# Reading a minibinder's interface with a sulfotransferase

The surface our binder covered had two parts: an exposed strand near the target's N-terminus, and a neighbouring patch of loops bearing aromatic, aliphatic and charged side chains. The target was a sulfotransferase family protein from Alphaproteobacteria, and its partner was an 89-residue minibinder.

Target sequence: MKVPRNIFESLVSNAGLPMIFVHTPKCGGSFVGQAFGQRLTRCPTLRWPEAKGHKTYLEYREIFGKRGVHLSDFVIFTVIRNPWDWHLSWYNYVSKDTNGTKSGMRLEHEQIRNLTFSEYTKWLEDQQQPRSPNDYARRQVSDWIIDENGDVAVNEILRQEALQDELSALKRKYGLYINIPTGKRVNASRQTDDYRKAYTTEDAERIARRHSRDLTLFGYRFE

Starting binder: MEIEFDVTVPVPNPENIEATAFSPGNDKDVELEVTPRPAPGNRVTLHIRARFPFDFSDPRVTEALIEVILKDRVTGQTQLVEIRLRPLQ

Computed backbone of the complex, before any changes:
Amino acid sequence: MKVPRNIFESLVSNAGLPMIFVHTPKCGGSFVGQAFGQRLTRCPTLRWPEAKGHKTYLEYREIFGKRGVHLSDFVIFTVIRNPWDWHLSWYNYVSKDTNGTKSGMRLEHEQIRNLTFSEYTKWLEDQQQPRSPNDYARRQVSDWIIDENGDVAVNEILRQEALQDELSALKRKYGLYINIPTGKRVNASRQTDDYRKAYTTEDAERIARRHSRDLTLFGYRFE
Amino acid sequence: MEIEFDVTVPVPNPENIEATAFSPGNDKDVELEVTPRPAPGNRVTLHIRARFPFDFSDPRVTEALIEVILKDRVTGQTQLVEIRLRPLQ
């Protein structure tokens, strides 16, 4: 039975360019989310319960494909990060989790909380492949954005190290109605100095081997 | 709940518009049909038929969302339109 129009109202808004954010963990997703907000220009993935969290390009293709929506109709973007810096950030994040708010990482926390960072890099080598979908430490960043042929399938790749400028450029390129946070140096203090001090040469080589495709694709170096 | 209604939105080239609709946050049982037709003044009218597995008599249902991707089949340009349905008070 059709519902007569007089028992509901329709509020129509132009949400702008259809965009998908492939939300890589620990690469500045909070800053991106803040800039996009929950407004008319938001990426659908920031609002969809089925699409929330850290999903790969292929996972989004499946989610939307089930509804007849083609990812080619979206501008798809992601943020990448220097893999050595990423692992230091991840180690510090997971080793300090004491409140259970990271319940999906409780086992990893227990395994690494008594490890030095160097021991953590060795521990990663006990298994090369991810143990579960939430085993982010054993993924390359490129794993998030490739199709089944190994080809990069996203339109725009932003660098966490310059995220404010990179997101500003994205805004200009596509005419986005987003509010990029100002007055903070998001990437300046994390650029290079702190992560290099945490690594021996051997540990840095371990991370380089794990992220070999990322290094080839994105040009990151331990420097 | 079955509903049928029109919305009209501005677009540069209304004759070229293809429309694809979906409903975020809903289960797989939502059925949506969208039919675009050109309207005067660089506008497109979207005729929408939707069947939701719920209706507004359920007090837990405060809104239903329909998102429509408008694509210019000639230029490839796209635009996202969000339609929020809410029960009248």

Every structure and outcome here was computed, and none was confirmed by experiment. In the starting model, the binder's sixth strand paired with the target's exposed strand, while its first, second and fifth strands contributed side chains. All mutations were in the binder, and each mutant was built on the running best and compared with it.

## 1. Glu2Val

What Glu2Val did, basically, was leave predicted binding about where it was. Glu2, on the binder's first strand, had no steady partner, and valine only grazed target Arg5. Binder Met1 picked up a contact with target Ile7, but the start remained the running best.

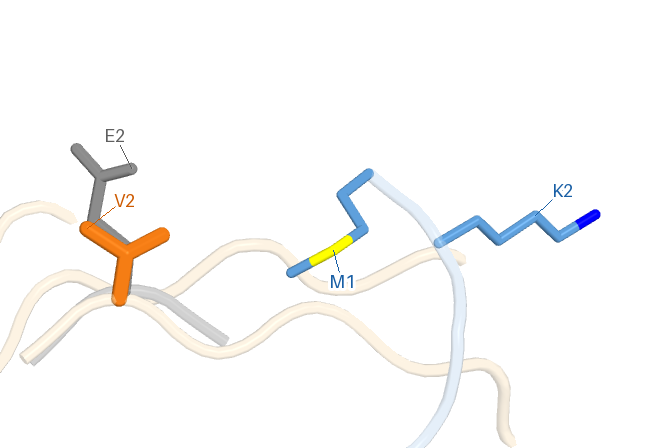
Glu2Val beside target Met1 and Lys2, with the old side chain in gray, the new one in orange and target residues in blue. In every panel, a dashed line is a polar contact in that particular model; the text goes by what most predictions agree on, which may be fewer bonds.

## 2. Glu2Lys and Ser23Asp

With Glu2Lys and Ser23Asp in the binder, its expected affinity held steady. Lysine, like glutamate, found no lasting partner. Loop position 23 traded a brush with target Arg67 for a backbone hydrogen bond to target Trp48. Binder Pro24 also bonded to that tryptophan, and binder Asn26 engaged target Glu50. The added contacts brought no net gain, and neither mutation was kept.

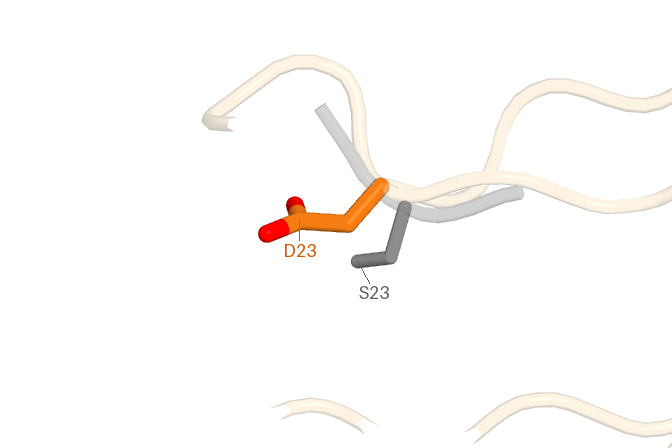
A close view of Ser23Asp, with no target residue near enough to appear.

## 3. Lys71Ile

For the Lys71Ile mutant, predicted affinity declined steeply. Lys71, on the binder's fifth strand, had formed a salt bridge with target Asp73. Isoleucine offered no charge, and the binder could no longer be placed reliably. Since this mutation came alone, it suggested that the charge pair was an anchor. Lysine stayed.

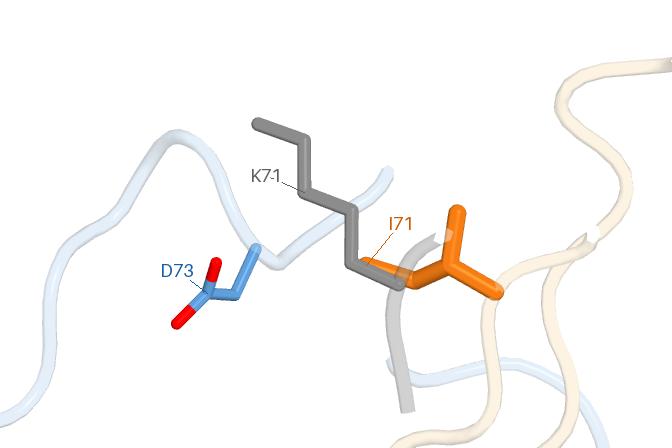
Lys71Ile with target Asp73.

## 4. Val9Trp and Lys71Tyr

What Val9Trp and Lys71Tyr did was sharply reduce predicted binding. Binder Val9 had only skimmed target Val12, whereas the lysine had paired with target Asp73. No trustworthy complex emerged, and both mutations were dropped. Losing the salt bridge again could have been enough, so the bulky tryptophan's effect remained unknown.

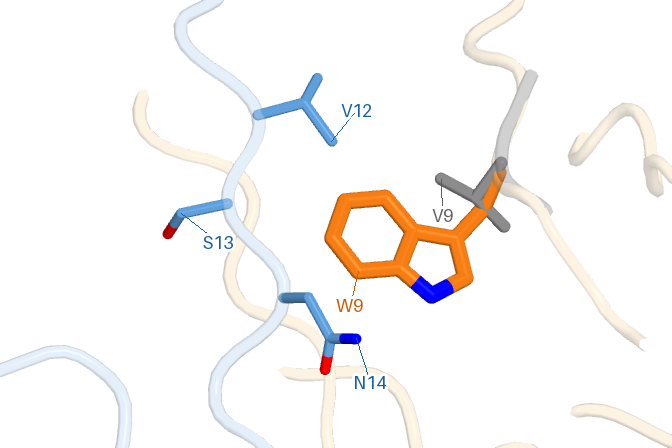
Val9Trp near target Val12, Ser13 and Asn14, with the mutant laid onto the earlier design's pose.

## 5. Val7Tyr, Pro24Val and Leu88Phe

When the binder carried Val7Tyr, Pro24Val and Leu88Phe, its modelled affinity fell. Positions 7 and 24 still rested against target Val12 and Trp48, respectively. Near the binder's C-terminus, phenylalanine covered target Asn6 through Glu9 as leucine had, but lacked the backbone hydrogen bond to target Ile7. Binder Ile3 also lost target Phe8. Those losses may have mattered, though no single mutation could be blamed, and none was retained.

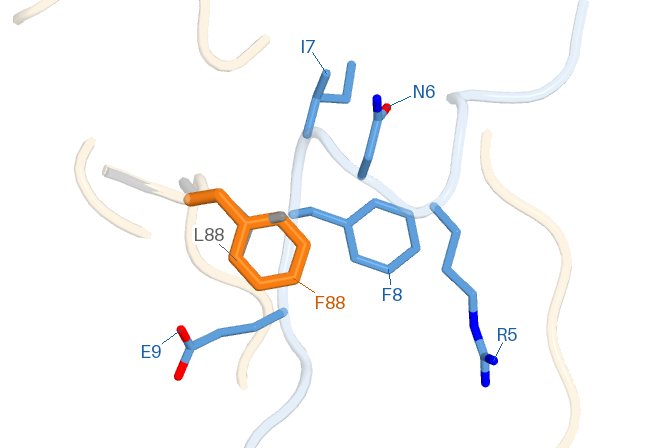
Leu88Phe alongside target Arg5 through Glu9.

## 6. Glu4Ala and Gln79Asn

For the mutant with Glu4Ala and Gln79Asn, computed affinity improved. Position 4, previously without a steady partner, made a backbone hydrogen bond to target Arg5. On the sixth strand, glutamine had simply leaned on target Asn14; the shorter asparagine hydrogen-bonded to it and touched target Gly16. Its amide was plausibly better placed, although either mutation could have supplied the gain. Both entered the running best.

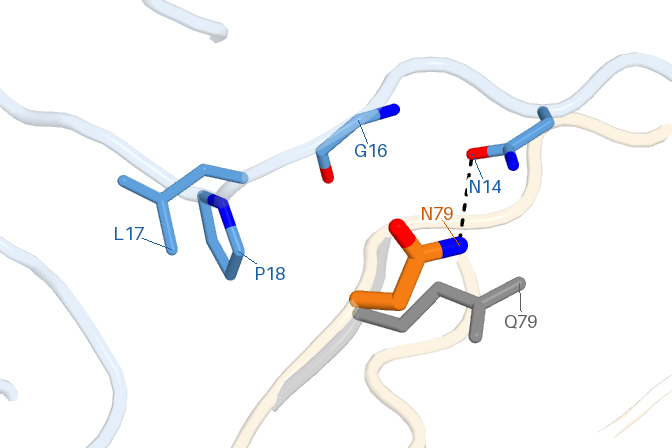
Gln79Asn among target Asn14, Gly16, Leu17 and Pro18.

## 7. Ala4Gln, Asp27Ser and Leu80Tyr

Together, Ala4Gln, Asp27Ser and Leu80Tyr greatly reduced predicted binding. Position 4 lost its bond to target Arg5, and loop position 27 lost a salt bridge with target Arg67. Tyrosine preserved leucine's backbone bonds to target Ala15 and Gly16, but stopped packing against that alanine and reached target Arg42. Any of these changes could have contributed, and all three mutations were set aside.

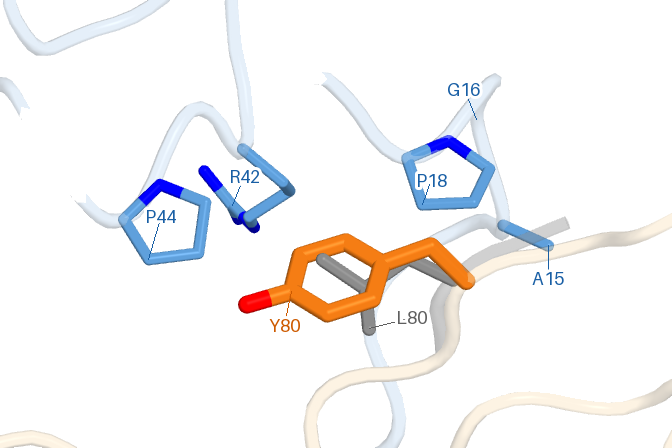
Leu80Tyr with target Ala15, Gly16, Pro18, Arg42 and Pro44.

## 8. Met1Phe and Phe22Leu

With Met1Phe and Phe22Leu, the binder's expected affinity fell. Phe22, on its second strand, had nestled among target Trp48, Phe64, Arg67 and Val69; leucine reached only the tryptophan and valine. The new N-terminal phenylalanine kept target Val3 and added target Phe8, which binder Phe5 and Leu85 no longer touched. Poorer filling of one patch or competition at the other could have explained the result. Neither mutation went forward.

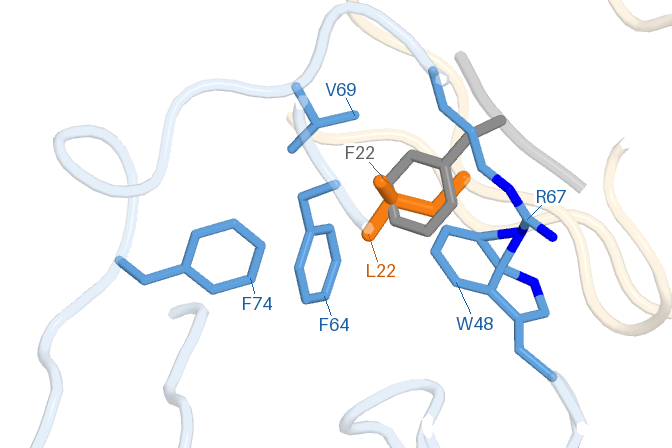
Phe22Leu amid target Trp48, Phe64, Arg67, Val69 and Phe74.

## 9. Glu2Met, Val81Ile and Arg84Asn

For the mutant with Glu2Met, Val81Ile and Arg84Asn, predicted affinity held steady. Methionine lost a backbone bond that glutamate made to target Val3 in the running best. Isoleucine settled against target Asn14, where valine had only brushed the strand. Position 84 kept its backbone pairing with target Leu11, which evidently did not require arginine. The running best stood.

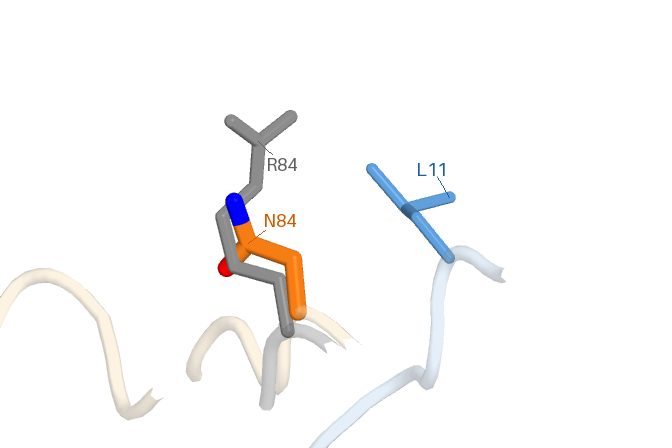
Arg84Asn opposite target Leu11.

## 10. Val7Ala

What Val7Ala did, basically, was boost predicted binding. The smaller first-strand side chain almost let go of target Val12, and binder Ile83 packed there instead. Elsewhere, binder Glu67 gained a hydrogen bond to target Trp48, while binder Met1 left target Val3. Perhaps the interface had resettled, since the local contact alone did not explain the gain. Alanine joined the running best.

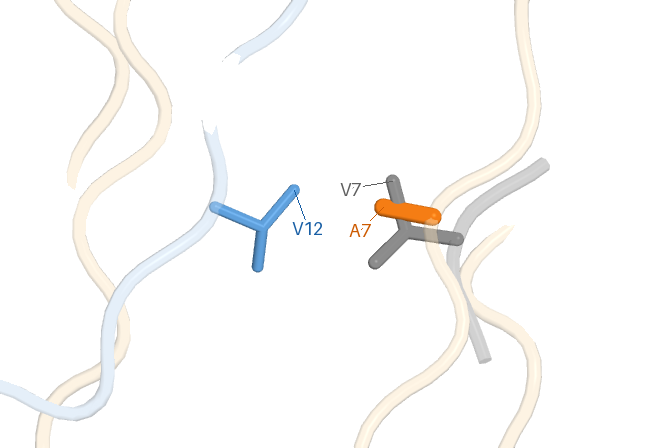
Val7Ala next to target Val12.

## 11. Ile69Lys and Arg84Val

Once the binder carried Ile69Lys and Arg84Val, its modelled affinity plunged, and no dependable arrangement was found. Ile69, on its fifth strand, had lain against target Asp73 and Phe74, while binder Arg84 had paired with target Leu11. Position 84 had already tolerated asparagine, so a charge pushed against the target's aromatic ring seemed the likelier culprit, though this was not isolated. Both mutations were discarded.

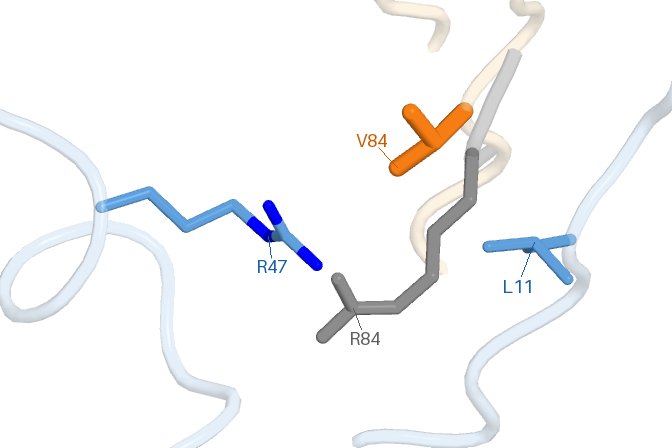
Arg84Val with target Leu11 and Arg47.

## 12. Ile69Val

For the Ile69Val mutant, computed affinity declined. Valine, one carbon smaller, still met target Phe74 but no longer reached target Asp73, and the bond from binder Glu67 to target Trp48 disappeared. This site apparently needed reach as well as hydrophobic character, and isoleucine stayed.

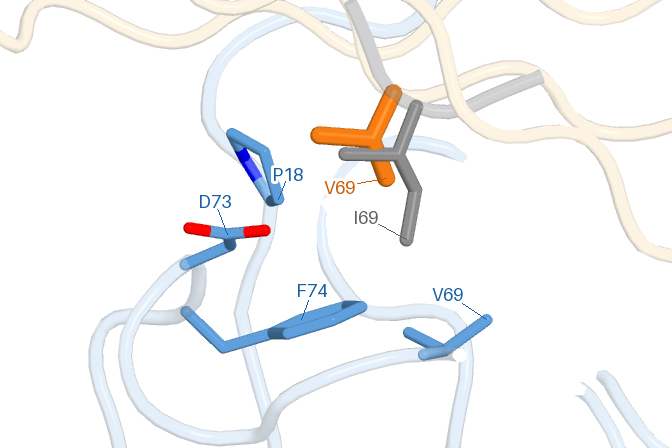
Ile69Val facing target Pro18, Val69, Asp73 and Phe74.

## 13. Thr20Phe and Glu82Trp

What Thr20Phe and Glu82Trp did was cut predicted binding drastically. Binder Thr20 had sat against target Val69, and binder Glu82 had shared a backbone hydrogen bond with target Ser13. With two large rings in their place, the binder's position became uncertain. Crowding was one possibility, but there were no reliable contacts to check it against. Neither mutation was kept.

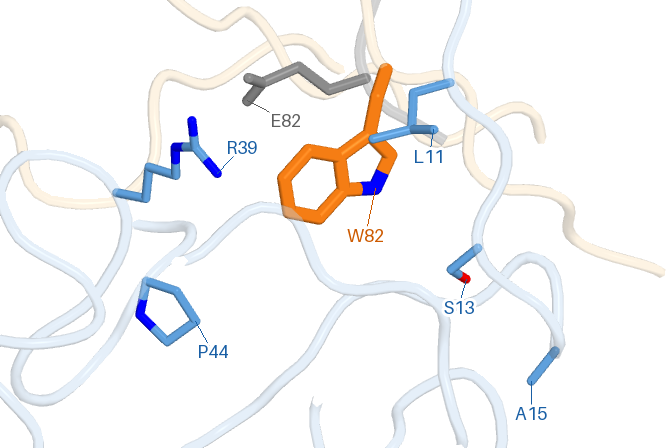
Glu82Trp near target Leu11, Ser13, Ala15, Arg39 and Pro44.

## 14. Ala7Val, Asn26Pro and Thr78Leu

With Ala7Val, Asn26Pro and Thr78Leu in the binder, its expected affinity rose. The restored valine again met target Val12. Leucine gave up threonine's hydrogen bond to the backbone of target Asp73, but kept packing against target Pro18 and Asp73 and added target Phe74, a natural partner for a nonpolar side chain.

Proline rested on target Arg47, where asparagine had lacked a steady contact. Binder residues 23 to 25 gained backbone bonds to target Arg47 and Trp48, at the expense of a bond to target Glu50 and some nearby packing on target Trp48 and Arg67. A stiffer loop or fuller hydrophobic contact may have helped. The credit could not be divided, and all three entered the running best.

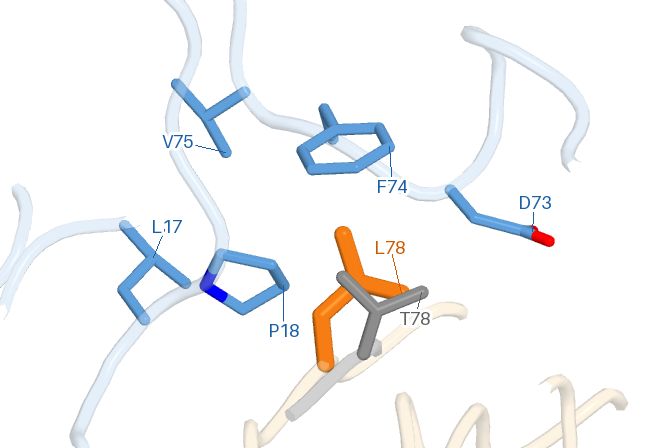
Thr78Leu among target Leu17, Pro18, Asp73, Phe74 and Val75.

## 15. Phe22Thr

For the Phe22Thr mutant, predicted affinity declined severely. The ring had contacted target Trp48, Val69 and Phe74, whereas small, polar threonine scarcely reached the valine. Binder Thr20 also lost that valine, and the adjoining loop lost some of its backbone bonds to target Arg47 and Trp48, though it gained one to target Arg67. Phenylalanine seemed both to fill the patch and to position its neighbours, and it stayed.

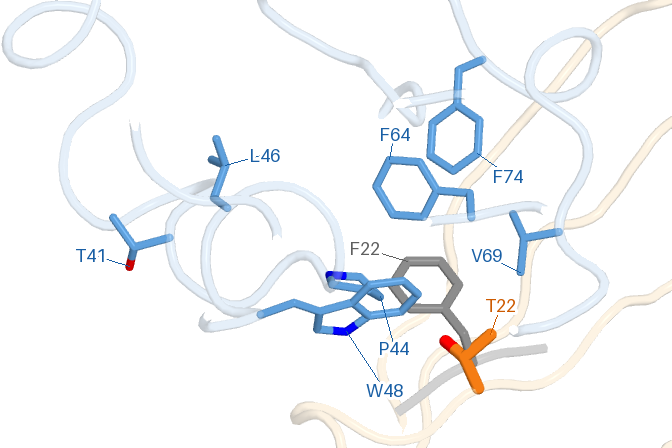
Phe22Thr with surrounding target residues, including Trp48, Phe64, Val69 and Phe74.

## 16. Ile3Val and Leu88Arg

Basically, Ile3Val and Leu88Arg left modelled binding as it was. Valine retained isoleucine's contacts with target Val3 and Phe8. Arginine stopped packing against target Glu9, but kept the backbone bond to target Ile7 and added a hydrogen bond to the backbone of target Asn6. Its long aliphatic stem perhaps stood in for leucine. Neither mutation was adopted.

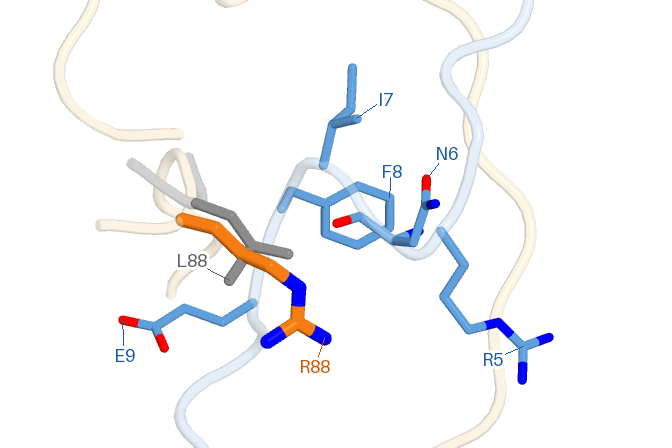
Leu88Arg beside target Arg5 through Glu9.

## 17. Glu2Asp and Leu88Tyr

When the binder carried Glu2Asp and Leu88Tyr, its predicted affinity held steady. Position 2 stayed peripheral, grazing target Pro4 instead of Val3. Tyrosine lost target Asn6 but still lay along target Ile7, Phe8 and Glu9 with the backbone bond intact, so a ring as such appeared acceptable here. The running best was unchanged.

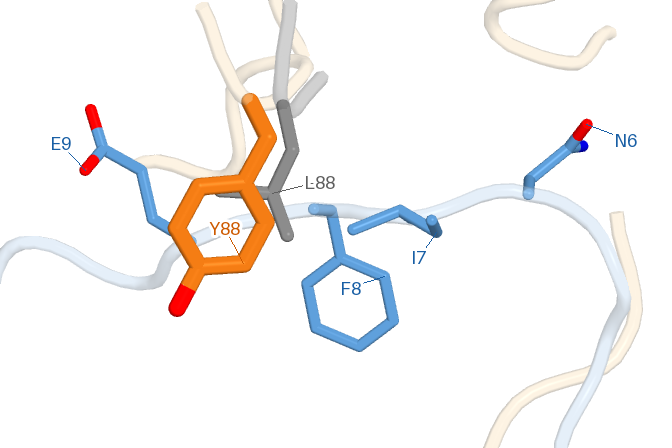
Leu88Tyr with target Asn6, Ile7, Phe8 and Glu9.

## 18. Ala21Asp and Glu82Leu

For the mutant with Ala21Asp and Glu82Leu, computed affinity dropped steeply, leaving no credible placement. Binder Ala21 had made no steady target contact, and binder Glu82 had paired with target Ser13 through its backbone, so the contacts did not explain the loss. Aspartate might have disturbed the second strand, or glutamate's charge might have mattered, as it had paired with target Arg47 in the starting model. Both mutations were rejected.

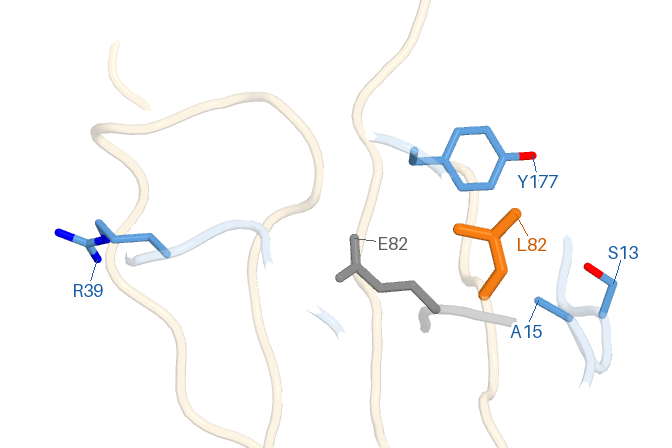
Glu82Leu near target Ser13, Ala15, Arg39 and Tyr177.

## What the target asked of a binder

The overall best was mutant 14, predicted to bind far better than the start. It carried Glu4Ala, Asn26Pro, Thr78Leu and Gln79Asn, with position 7 back at valine.

Final binder: MEIAFDVTVPVPNPENIEATAFSPGPDKDVELEVTPRPAPGNRVTLHIRARFPFDFSDPRVTEALIEVILKDRVTGQLNLVEIRLRPLQ

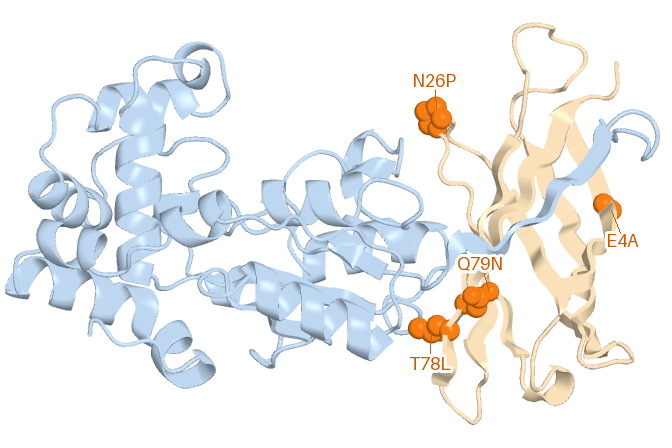
The whole final complex, with the target in pale blue, the binder in pale orange and side chains that differ from the start as orange spheres.

So what did the predictions favor? Along the target's exposed strand, they favored backbone pairing through binder positions 80, 82, 84, 86 and 88, with binder Ile3, Phe5, Phe56 and Leu85 gathered around target Phe8. On the neighbouring patch, single mutations gave the clearest guidance: an aromatic ring at binder position 22 against target Trp48, Val69 and Phe74, a hydrophobic side chain with isoleucine's reach at 69, and a positive charge at 71 facing target Asp73.

Binder Ala4 with Asn79, and Pro26 with Leu78 and Val7, were favored as groups, although alanine had beaten valine at 7 when tested alone. Position 2 was permissive, as was 88 in the mutants that kept its backbone bond. The predictions argued against shrinking 22 or 69 and against removing the charge at 71. More tentatively, because other mutations came along, they also disfavored lysine at 69, tyrosine at 80 and hydrophobic replacements for the glutamate at 82.